# A nanobody against the helices of tubulin-specific chaperone A

The nanobody covered a helical surface of tubulin-specific chaperone A from Hymenoscyphus, where exposed tyrosines, methionines and isoleucines lay among charged side chains. All structures and outcomes described here were predicted by computation, and none was measured in an experiment.

Target sequence: MSTPSSTPASQSTNTQTPLQIAEAKMKAAGSKQLEIRYRNWVLAQPKLNEVRQDMKDIYEHMRPLITKYNKAVDEKDEAIAKEAGKEIYHLELHLDHLNQLVNESIPEQNWKEEYDADQEILNAFEEMSALKESST

Starting nanobody: EVQLQASGGGLVQAGGSLRLSCAASRSTFGAFGSGWYRQAPGKQRELVASILFTGRTNYPDSVKGRFAISRDNAENTVYLQMNSLKPEDTAVYYCNTNYGFDEEFWGQGTQVTVSS

Backbone model:
Amino acid sequence: MSTPSSTPASQSTNTQTPLQIAEAKMKAAGSKQLEIRYRNWVLAQPKLNEVRQDMKDIYEHMRPLITKYNKAVDEKDEAIAKEAGKEIYHLELHLDHLNQLVNESIPEQNWKEEYDADQEILNAFEEMSALKESST
Amino acid sequence: EVQLQASGGGLVQAGGSLRLSCAASRSTFGAFGSGWYRQAPGKQRELVASILFTGRTNYPDSVKGRFAISRDNAENTVYLQMNSLKPEDTAVYYCNTNYGFDEEFWGQGTQVTVSS
């Protein structure tokens, strides 16, 4: 196994196979994408604090309704399943509206950064797939 | 941690069809919903289909009537059927599944290229 590179570069080392290098690139690209999504949320947050809290409250209300719905379906209790499903449906409509408000608040320039990060993930995945195929 | 694997992209002539798949490593029973998004170079990522817990679906006008989202919770897989494809549908397509307020997971993209 070769020794590490003479630089503190985080992208490759002398002990990694080509597949391990591709996997590290994919992980790093995924971390970059998460950072960009988090920053987009931060940039929108002063405008959407109430929307964010409303969304969280809705998810907290939906969780037990989904559990109730699934249990009613398993027990073939059509009346309870229908009632829980109706409540979930109305909360879903509310979430759709809130999601639209959040998406419209993300600054336009940030979608290019998301696109570039997603392309890095796709490139790393394609590189990993090619390496796995060549090893057969 | 949840991994989503998108597949089914490729090169197709205008008027053709493709079916994308998104397999999740975690059960999709109880998930709040799943979606397909696309992004072309120089454009904003856009939703092209969603399916929610109750089975309600949403599509933008640009694909309505041509694209259909479906799911198979027994296989933990979400599908996108794309018919009557046009060159403007060329993009990287991404899937996601939402398990909670901070539990949204994304697949890697799959390239769809529609030639005229």

Numbering is sequential along each chain, with no antibody scheme. Of the nanobody's binding loops, CDR1 lay against the target's Tyr59, Met62, Arg63 and Ile66, CDR2 reached its acidic Glu92 and Asp96, and CDR3 extended toward its Met55. Each mutant was made from and compared with the template, the best design so far.

## 1. Phe53Leu and Asn98Phe

With Phe53Leu and Asn98Phe, the mutant ranked far lower than the template. Binder Phe53 had rested against target Ile66, Tyr69 and Ile88, while binder Asn98 had hydrogen-bonded to target Tyr59. No reliable binding arrangement emerged, and neither substitution could be blamed alone.

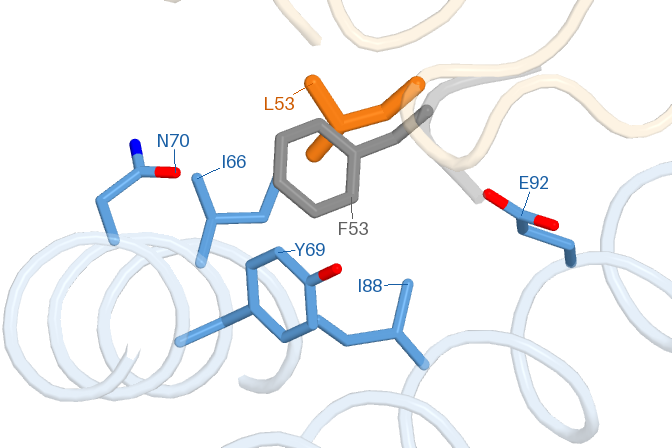
Phe53Leu is overlaid on the template's pose near target Ile66, Tyr69 and Ile88, with the old side chain gray, the new orange and target residues blue. Only one of the repeated predictions is pictured each time, with dashes for its possible hydrogen bonds; the text follows the consensus of the predictions, so the two can differ.

## 2. Thr54Ser and Phe101Arg

Thr54Ser with Phe101Arg came out far behind in the prediction and could not be placed with confidence. Binder Thr54 had touched target Ile88, Tyr89 and Glu92, and binder Phe101 had lain along target Arg52, Met55, Lys56 and Tyr59. Losing a methyl group and a ring may have weakened both patches.

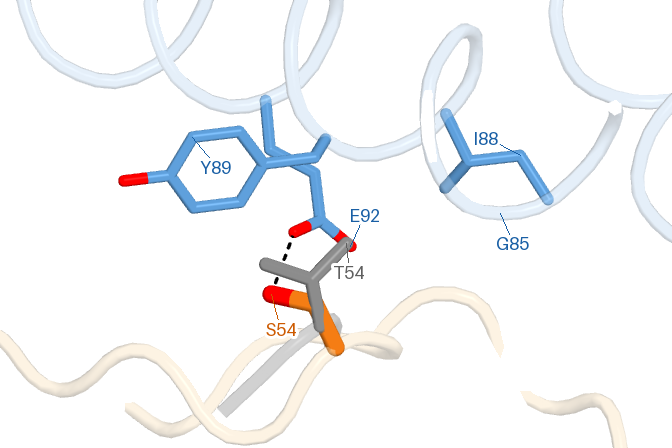
Thr54Ser is shown beside target Ile88, Tyr89 and Glu92.

## 3. Tyr99Trp and Glu104Arg

The pair Tyr99Trp and Glu104Arg ranked far lower, leaving the nanobody's position uncertain. Binder Tyr99 had bonded to target Arg63 through its backbone, and binder Glu104 had no steady partner, so the old contacts did not explain the drop.

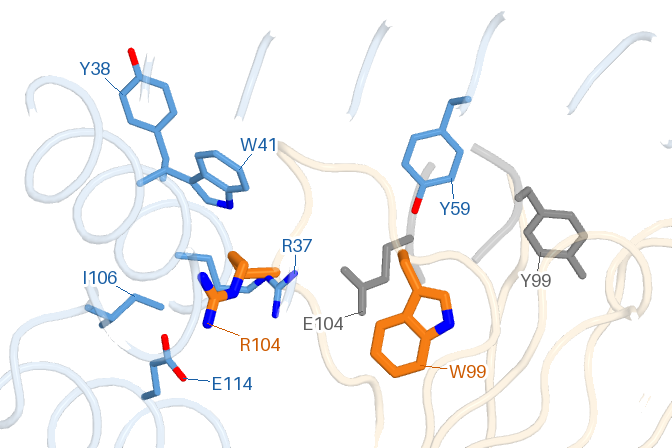
Tyr99Trp and Glu104Arg are overlaid on the template's pose with target Arg37, Trp41 and Tyr59.

## 4. Phe32Tyr and Leu52Ile

Combining Phe32Tyr and Leu52Ile put the mutant far behind, without a dependable pose. Binder Phe32 had nestled among target Tyr59, Met62, Arg63 and Ile66, and binder Leu52 against target Glu92. The added hydroxyl or the altered branching may have fitted poorly.

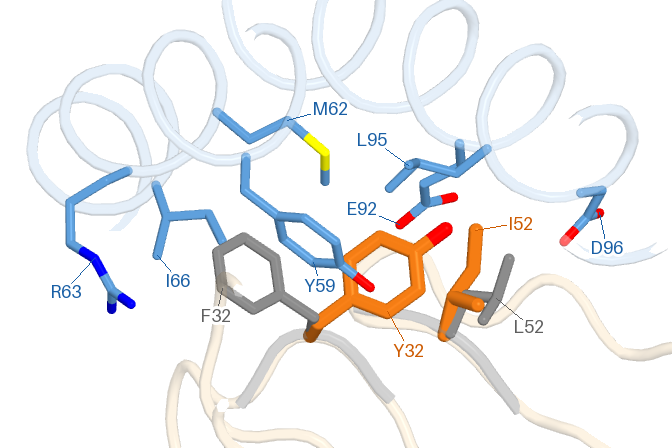
Phe32Tyr and Leu52Ile are overlaid on the template's pose near target Met62, Ile66 and Glu92.

## 5. Thr54Lys and Arg56Phe

The mutant carrying Thr54Lys and Arg56Phe ranked far lower and had no trustworthy placement. It gave up the threonine's side-chain hydrogen bond to target Glu92 and the arginine's salt bridge to target Asp96, which the new lysine apparently could not replace.

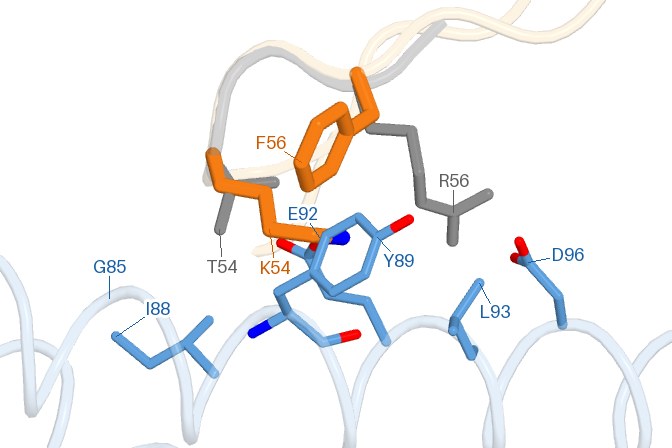
Thr54Lys and Arg56Phe are overlaid on the template's pose near target Tyr89, Glu92 and Asp96.

## 6. Phe53Tyr and Tyr99Arg

Together, Phe53Tyr and Tyr99Arg came out far behind, and no convincing complex formed. A hydroxyl may have been unwelcome beside target Ile66 and Ile88, or the new arginine may have been repelled by target Arg63.

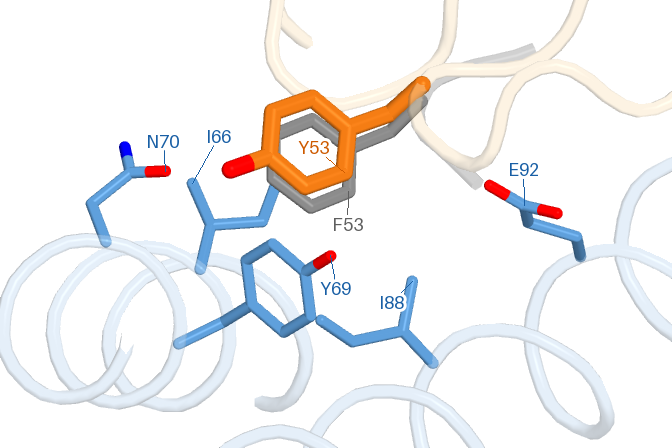
Phe53Tyr is overlaid on the template's pose near target Ile66, Tyr69 and Ile88.

## 7. Phe32Ile

Phe32Ile ranked about level with the template and was not kept. Isoleucine retained contact with target Tyr59 and Met62 but lost Arg63 and Ile66, suggesting that an aromatic ring was not essential here.

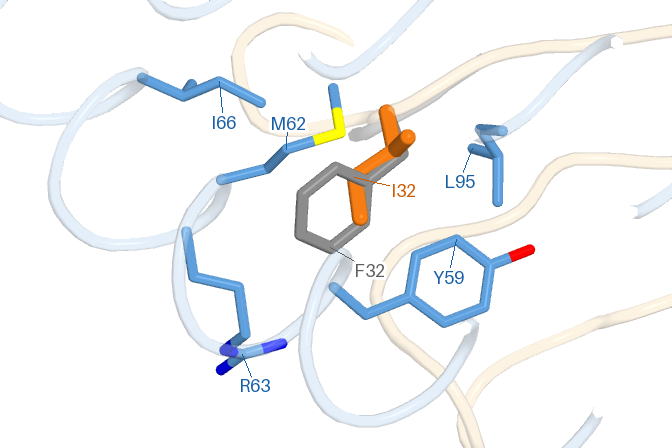
Phe32Ile is shown among target Tyr59, Met62, Arg63 and Ile66.

## 8. Asn58Lys

Asn58Lys ranked higher, and this mutant became the template. In CDR2, a hydrogen bond to target Asp96 became a salt bridge. Nearby, binder Arg56 gained a salt bridge to target Glu92 while losing touch with target Leu93. The extra positive charge probably suited this acidic patch.

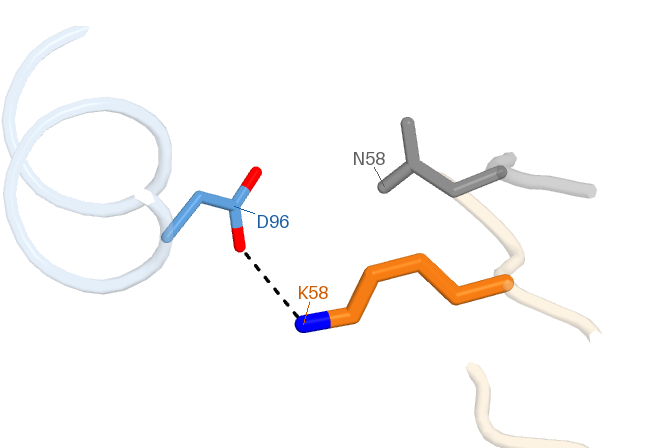
Asn58Lys is shown beside target Asp96.

## 9. Arg56Tyr

On its own, Arg56Tyr fell far behind in the prediction, with no well-defined pose. The arginine had leaned on target Tyr89 and formed salt bridges to target Glu92 and Asp96. Neutral tyrosine could not supply that charge pairing, a likely reason for the loss.

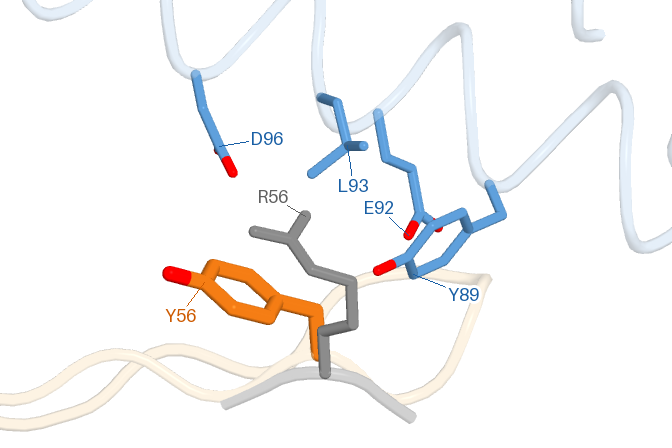
Arg56Tyr is overlaid on the template's pose near target Tyr89, Glu92 and Asp96.

## 10. Phe29Ser and Phe101Tyr

Phe29Ser with Phe101Tyr came out ahead, and both entered the template. Where binder Phe29 had only grazed target Asn70, serine made a backbone hydrogen bond to it. Binder Tyr101 kept a ring against target Met55, Lys56 and Tyr59, though contact with target Arg52 was lost. The smaller serine may have let CDR1 settle closer, but neither substitution was tested alone.

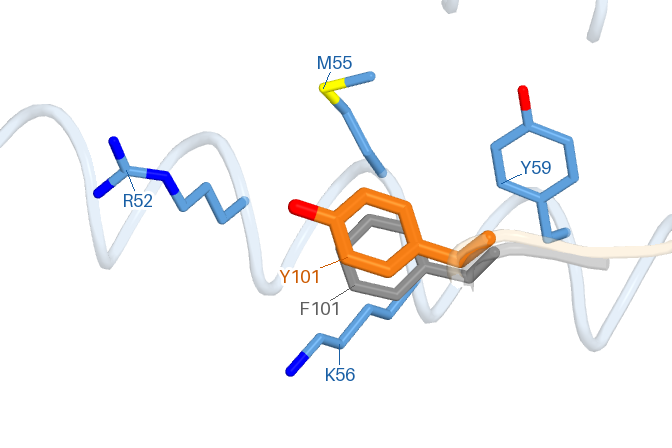
Phe101Tyr is shown with target Arg52, Met55, Lys56 and Tyr59.

## 11. Leu52Tyr and Tyr101Arg

Adding Leu52Tyr and Tyr101Arg lowered the ranking. Binder Tyr52 stayed against target Glu92 and gained a hydrogen bond to target Asp96, while binder Arg101 formed a salt bridge with target Glu60. These gains may not have repaid the lost ring packing on target Met55, Lys56 and Tyr59.

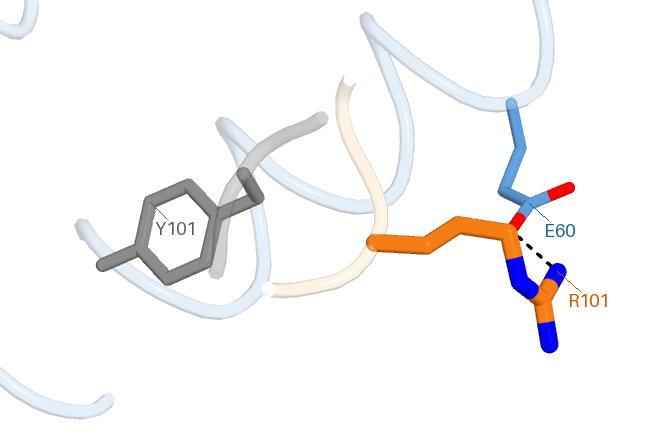
Tyr101Arg is shown near target Glu60, with the template overlaid on the new pose.

## 12. Phe32Leu

The Phe32Leu mutant ranked far lower. Leucine touched target Tyr59, Met62 and Ile66, but the nanobody shifted, and target Arg63 lost both its contact with this position and its hydrogen bond to the backbone of binder Tyr99. Since isoleucine had been tolerated in an earlier template, shape seemed to matter beyond hydrophobicity.

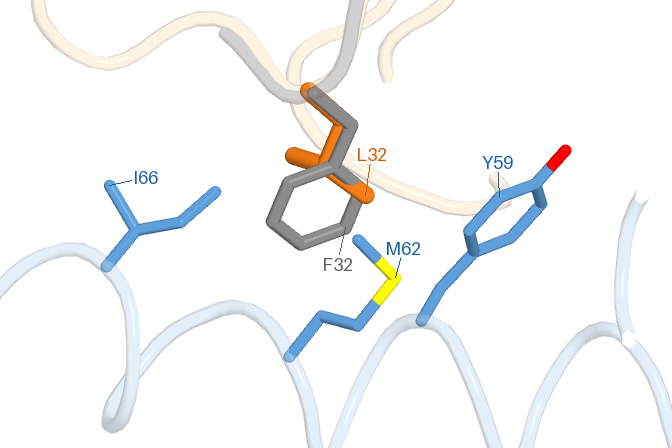
Phe32Leu is shown near target Tyr59, Met62 and Ile66, with the template overlaid on the new pose.

## 13. Phe53Leu and Tyr101Phe

Pairing Phe53Leu with Tyr101Phe left the mutant far behind and its pose unresolved. Phenylalanine had served at binder position 101 before, so suspicion fell on removing the ring that met target Ile66, Tyr69 and Ile88, although Phe53Leu was not isolated.

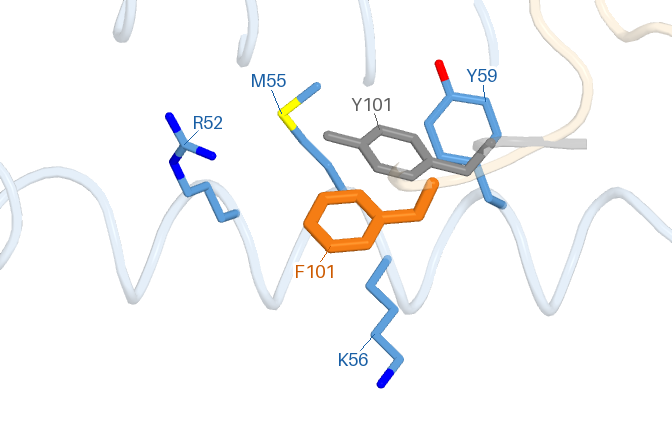
Tyr101Phe is shown with target Met55, Lys56 and Tyr59.

## 14. Tyr99Asn

Tyr99Asn left the ranking essentially unchanged and was not carried forward. The backbone hydrogen bond to target Arg63 faded to a marginal contact, while binder framework residues Pro41, Lys43 and Gln44 met target Phe125, Ile121 and Leu34, respectively. The bond may have mattered little, or these contacts may have offset its loss.

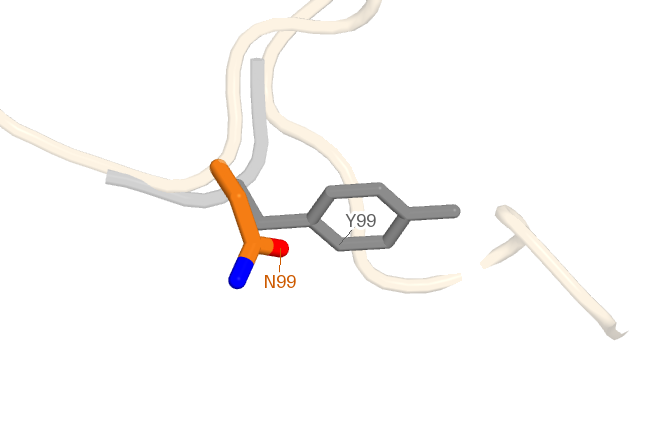
Tyr99Asn is shown with the template overlaid on the new pose and no target residue near enough to draw.

## 15. Thr54Tyr

Thr54Tyr came out far behind. Threonine had fitted against target Ile88 and Tyr89 and bonded to target Glu92 through both backbone and side chain, whereas tyrosine met only target Tyr69. The nanobody moved, picking up framework contacts with target Tyr115 and Phe125. The ring was probably too large for the original site.

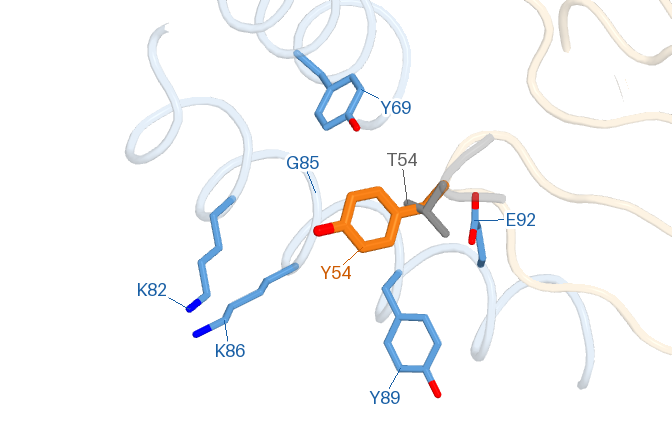
Thr54Tyr is shown near target Tyr69, Tyr89 and Glu92, with the template overlaid on the new pose.

## 16. Gly30Asp and Asn98Arg

With Gly30Asp and Asn98Arg, the mutant ranked higher and became the template. Binder Gly30 had scarcely reached target Ile66 and Asn70, but aspartate hydrogen-bonded to that asparagine and, through its backbone, to target Arg63. Binder Arg98 lay against target Tyr59, replacing a hydrogen bond. Firmer CDR1 anchoring was a plausible cause, though either substitution could have contributed.

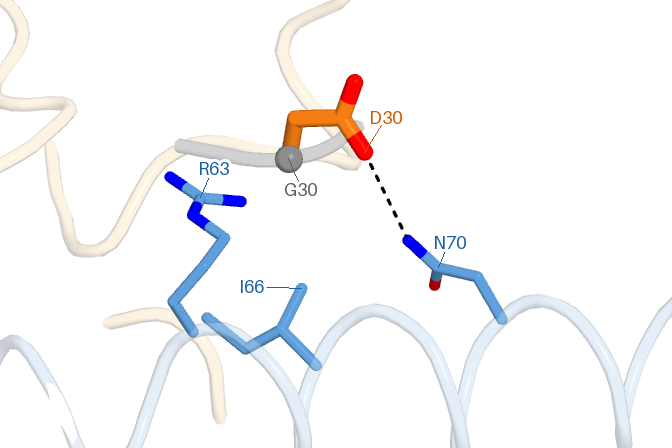
Gly30Asp is shown with target Arg63, Ile66 and Asn70.

## 17. Phe32Ser and Leu52Ile

Phe32Ser plus Leu52Ile ranked far lower. Binder Ile52 still touched target Glu92, but binder Ser32 reached only target Tyr59. Target Arg63 lost its bond to binder Asp30 and paired with binder Glu103. Uncovering the target's hydrophobic Met62 and Ile66 was the likelier cost, though Leu52Ile could not be cleared.

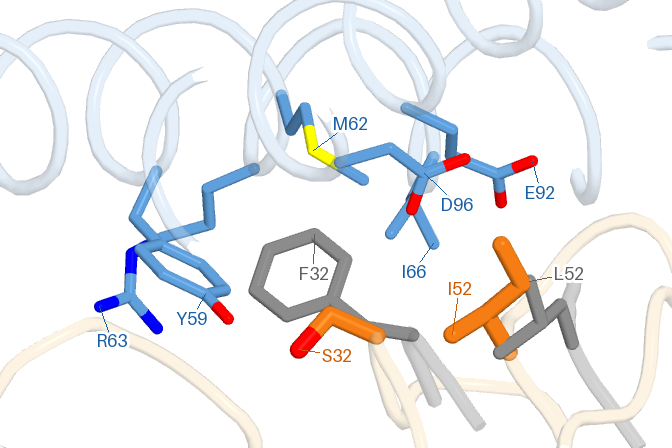
Phe32Ser and Leu52Ile are shown with target Tyr59, Met62, Ile66 and Glu92.

## 18. Thr54Arg

Thr54Arg came out behind the template. Arginine reached target Tyr69 and bonded to the backbone of target Gly85. It kept the backbone hydrogen bond to target Glu92 but lost threonine's side-chain bond and its packing on target Ile88 and Tyr89. Binder Arg56 also lost its contact with target Tyr89 and its salt bridge to target Glu92, suggesting that the long side chain disturbed its neighbour.

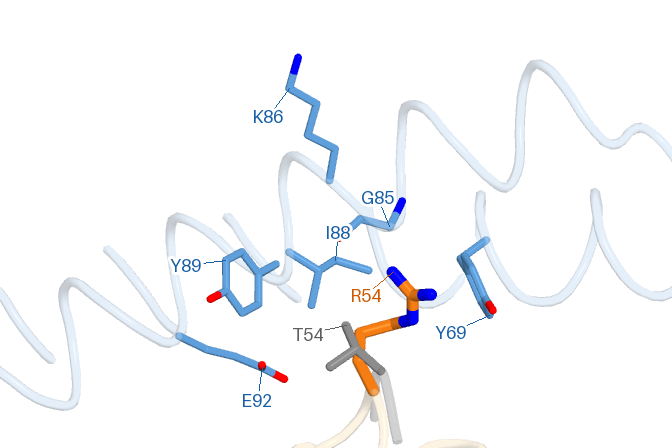
Thr54Arg is shown with target Tyr69, Gly85 and Glu92.

## What the predictions favored

The best design was mutant 16, which carried Phe29Ser, Gly30Asp, Asn58Lys, Asn98Arg and Phe101Tyr. It ranked far higher than the starting nanobody, and its interface was predicted with confidence.

Final nanobody: EVQLQASGGGLVQAGGSLRLSCAASRSTSDAFGSGWYRQAPGKQRELVASILFTGRTKYPDSVKGRFAISRDNAENTVYLQMNSLKPEDTAVYYCNTRYGYDEEFWGQGTQVTVSS

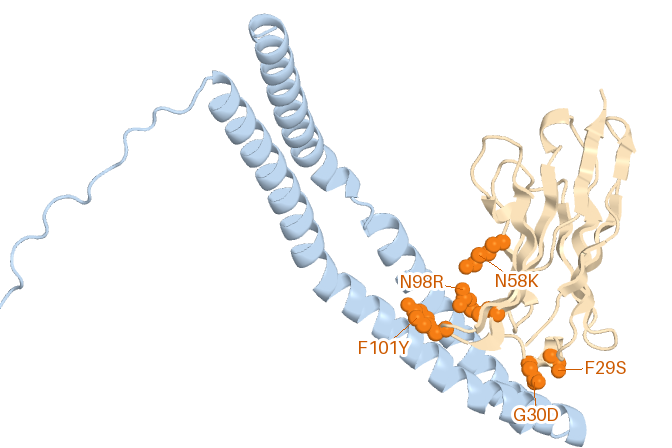
The final complex is shown with the target pale blue, the binder pale orange and side chains that differ from the start as orange spheres.

The predictions favored positive charge at binder positions 56 and 58, facing the target's acidic Glu92 and Asp96, and a compact, hydrogen-bonding threonine at binder position 54. They also favored hydrophobic cover, with binder Phe32 over target Met62 and Ile66, binder Phe53 against target Tyr69 and Ile88, and an aromatic ring at binder position 101 over target Met55 and Tyr59. Binder Ser29 and Asp30, bonding to target Asn70, and binder Arg98, resting on target Tyr59, were supported only as members of paired substitutions.

The clearest binder changes to avoid were bulky side chains at position 54, an uncharged ring at 56 and leucine at 32, where isoleucine was tolerated. Paired substitutions also cautioned against replacing the binder's Leu52 or Phe53, placing polar groups at position 32, or putting arginine at 101.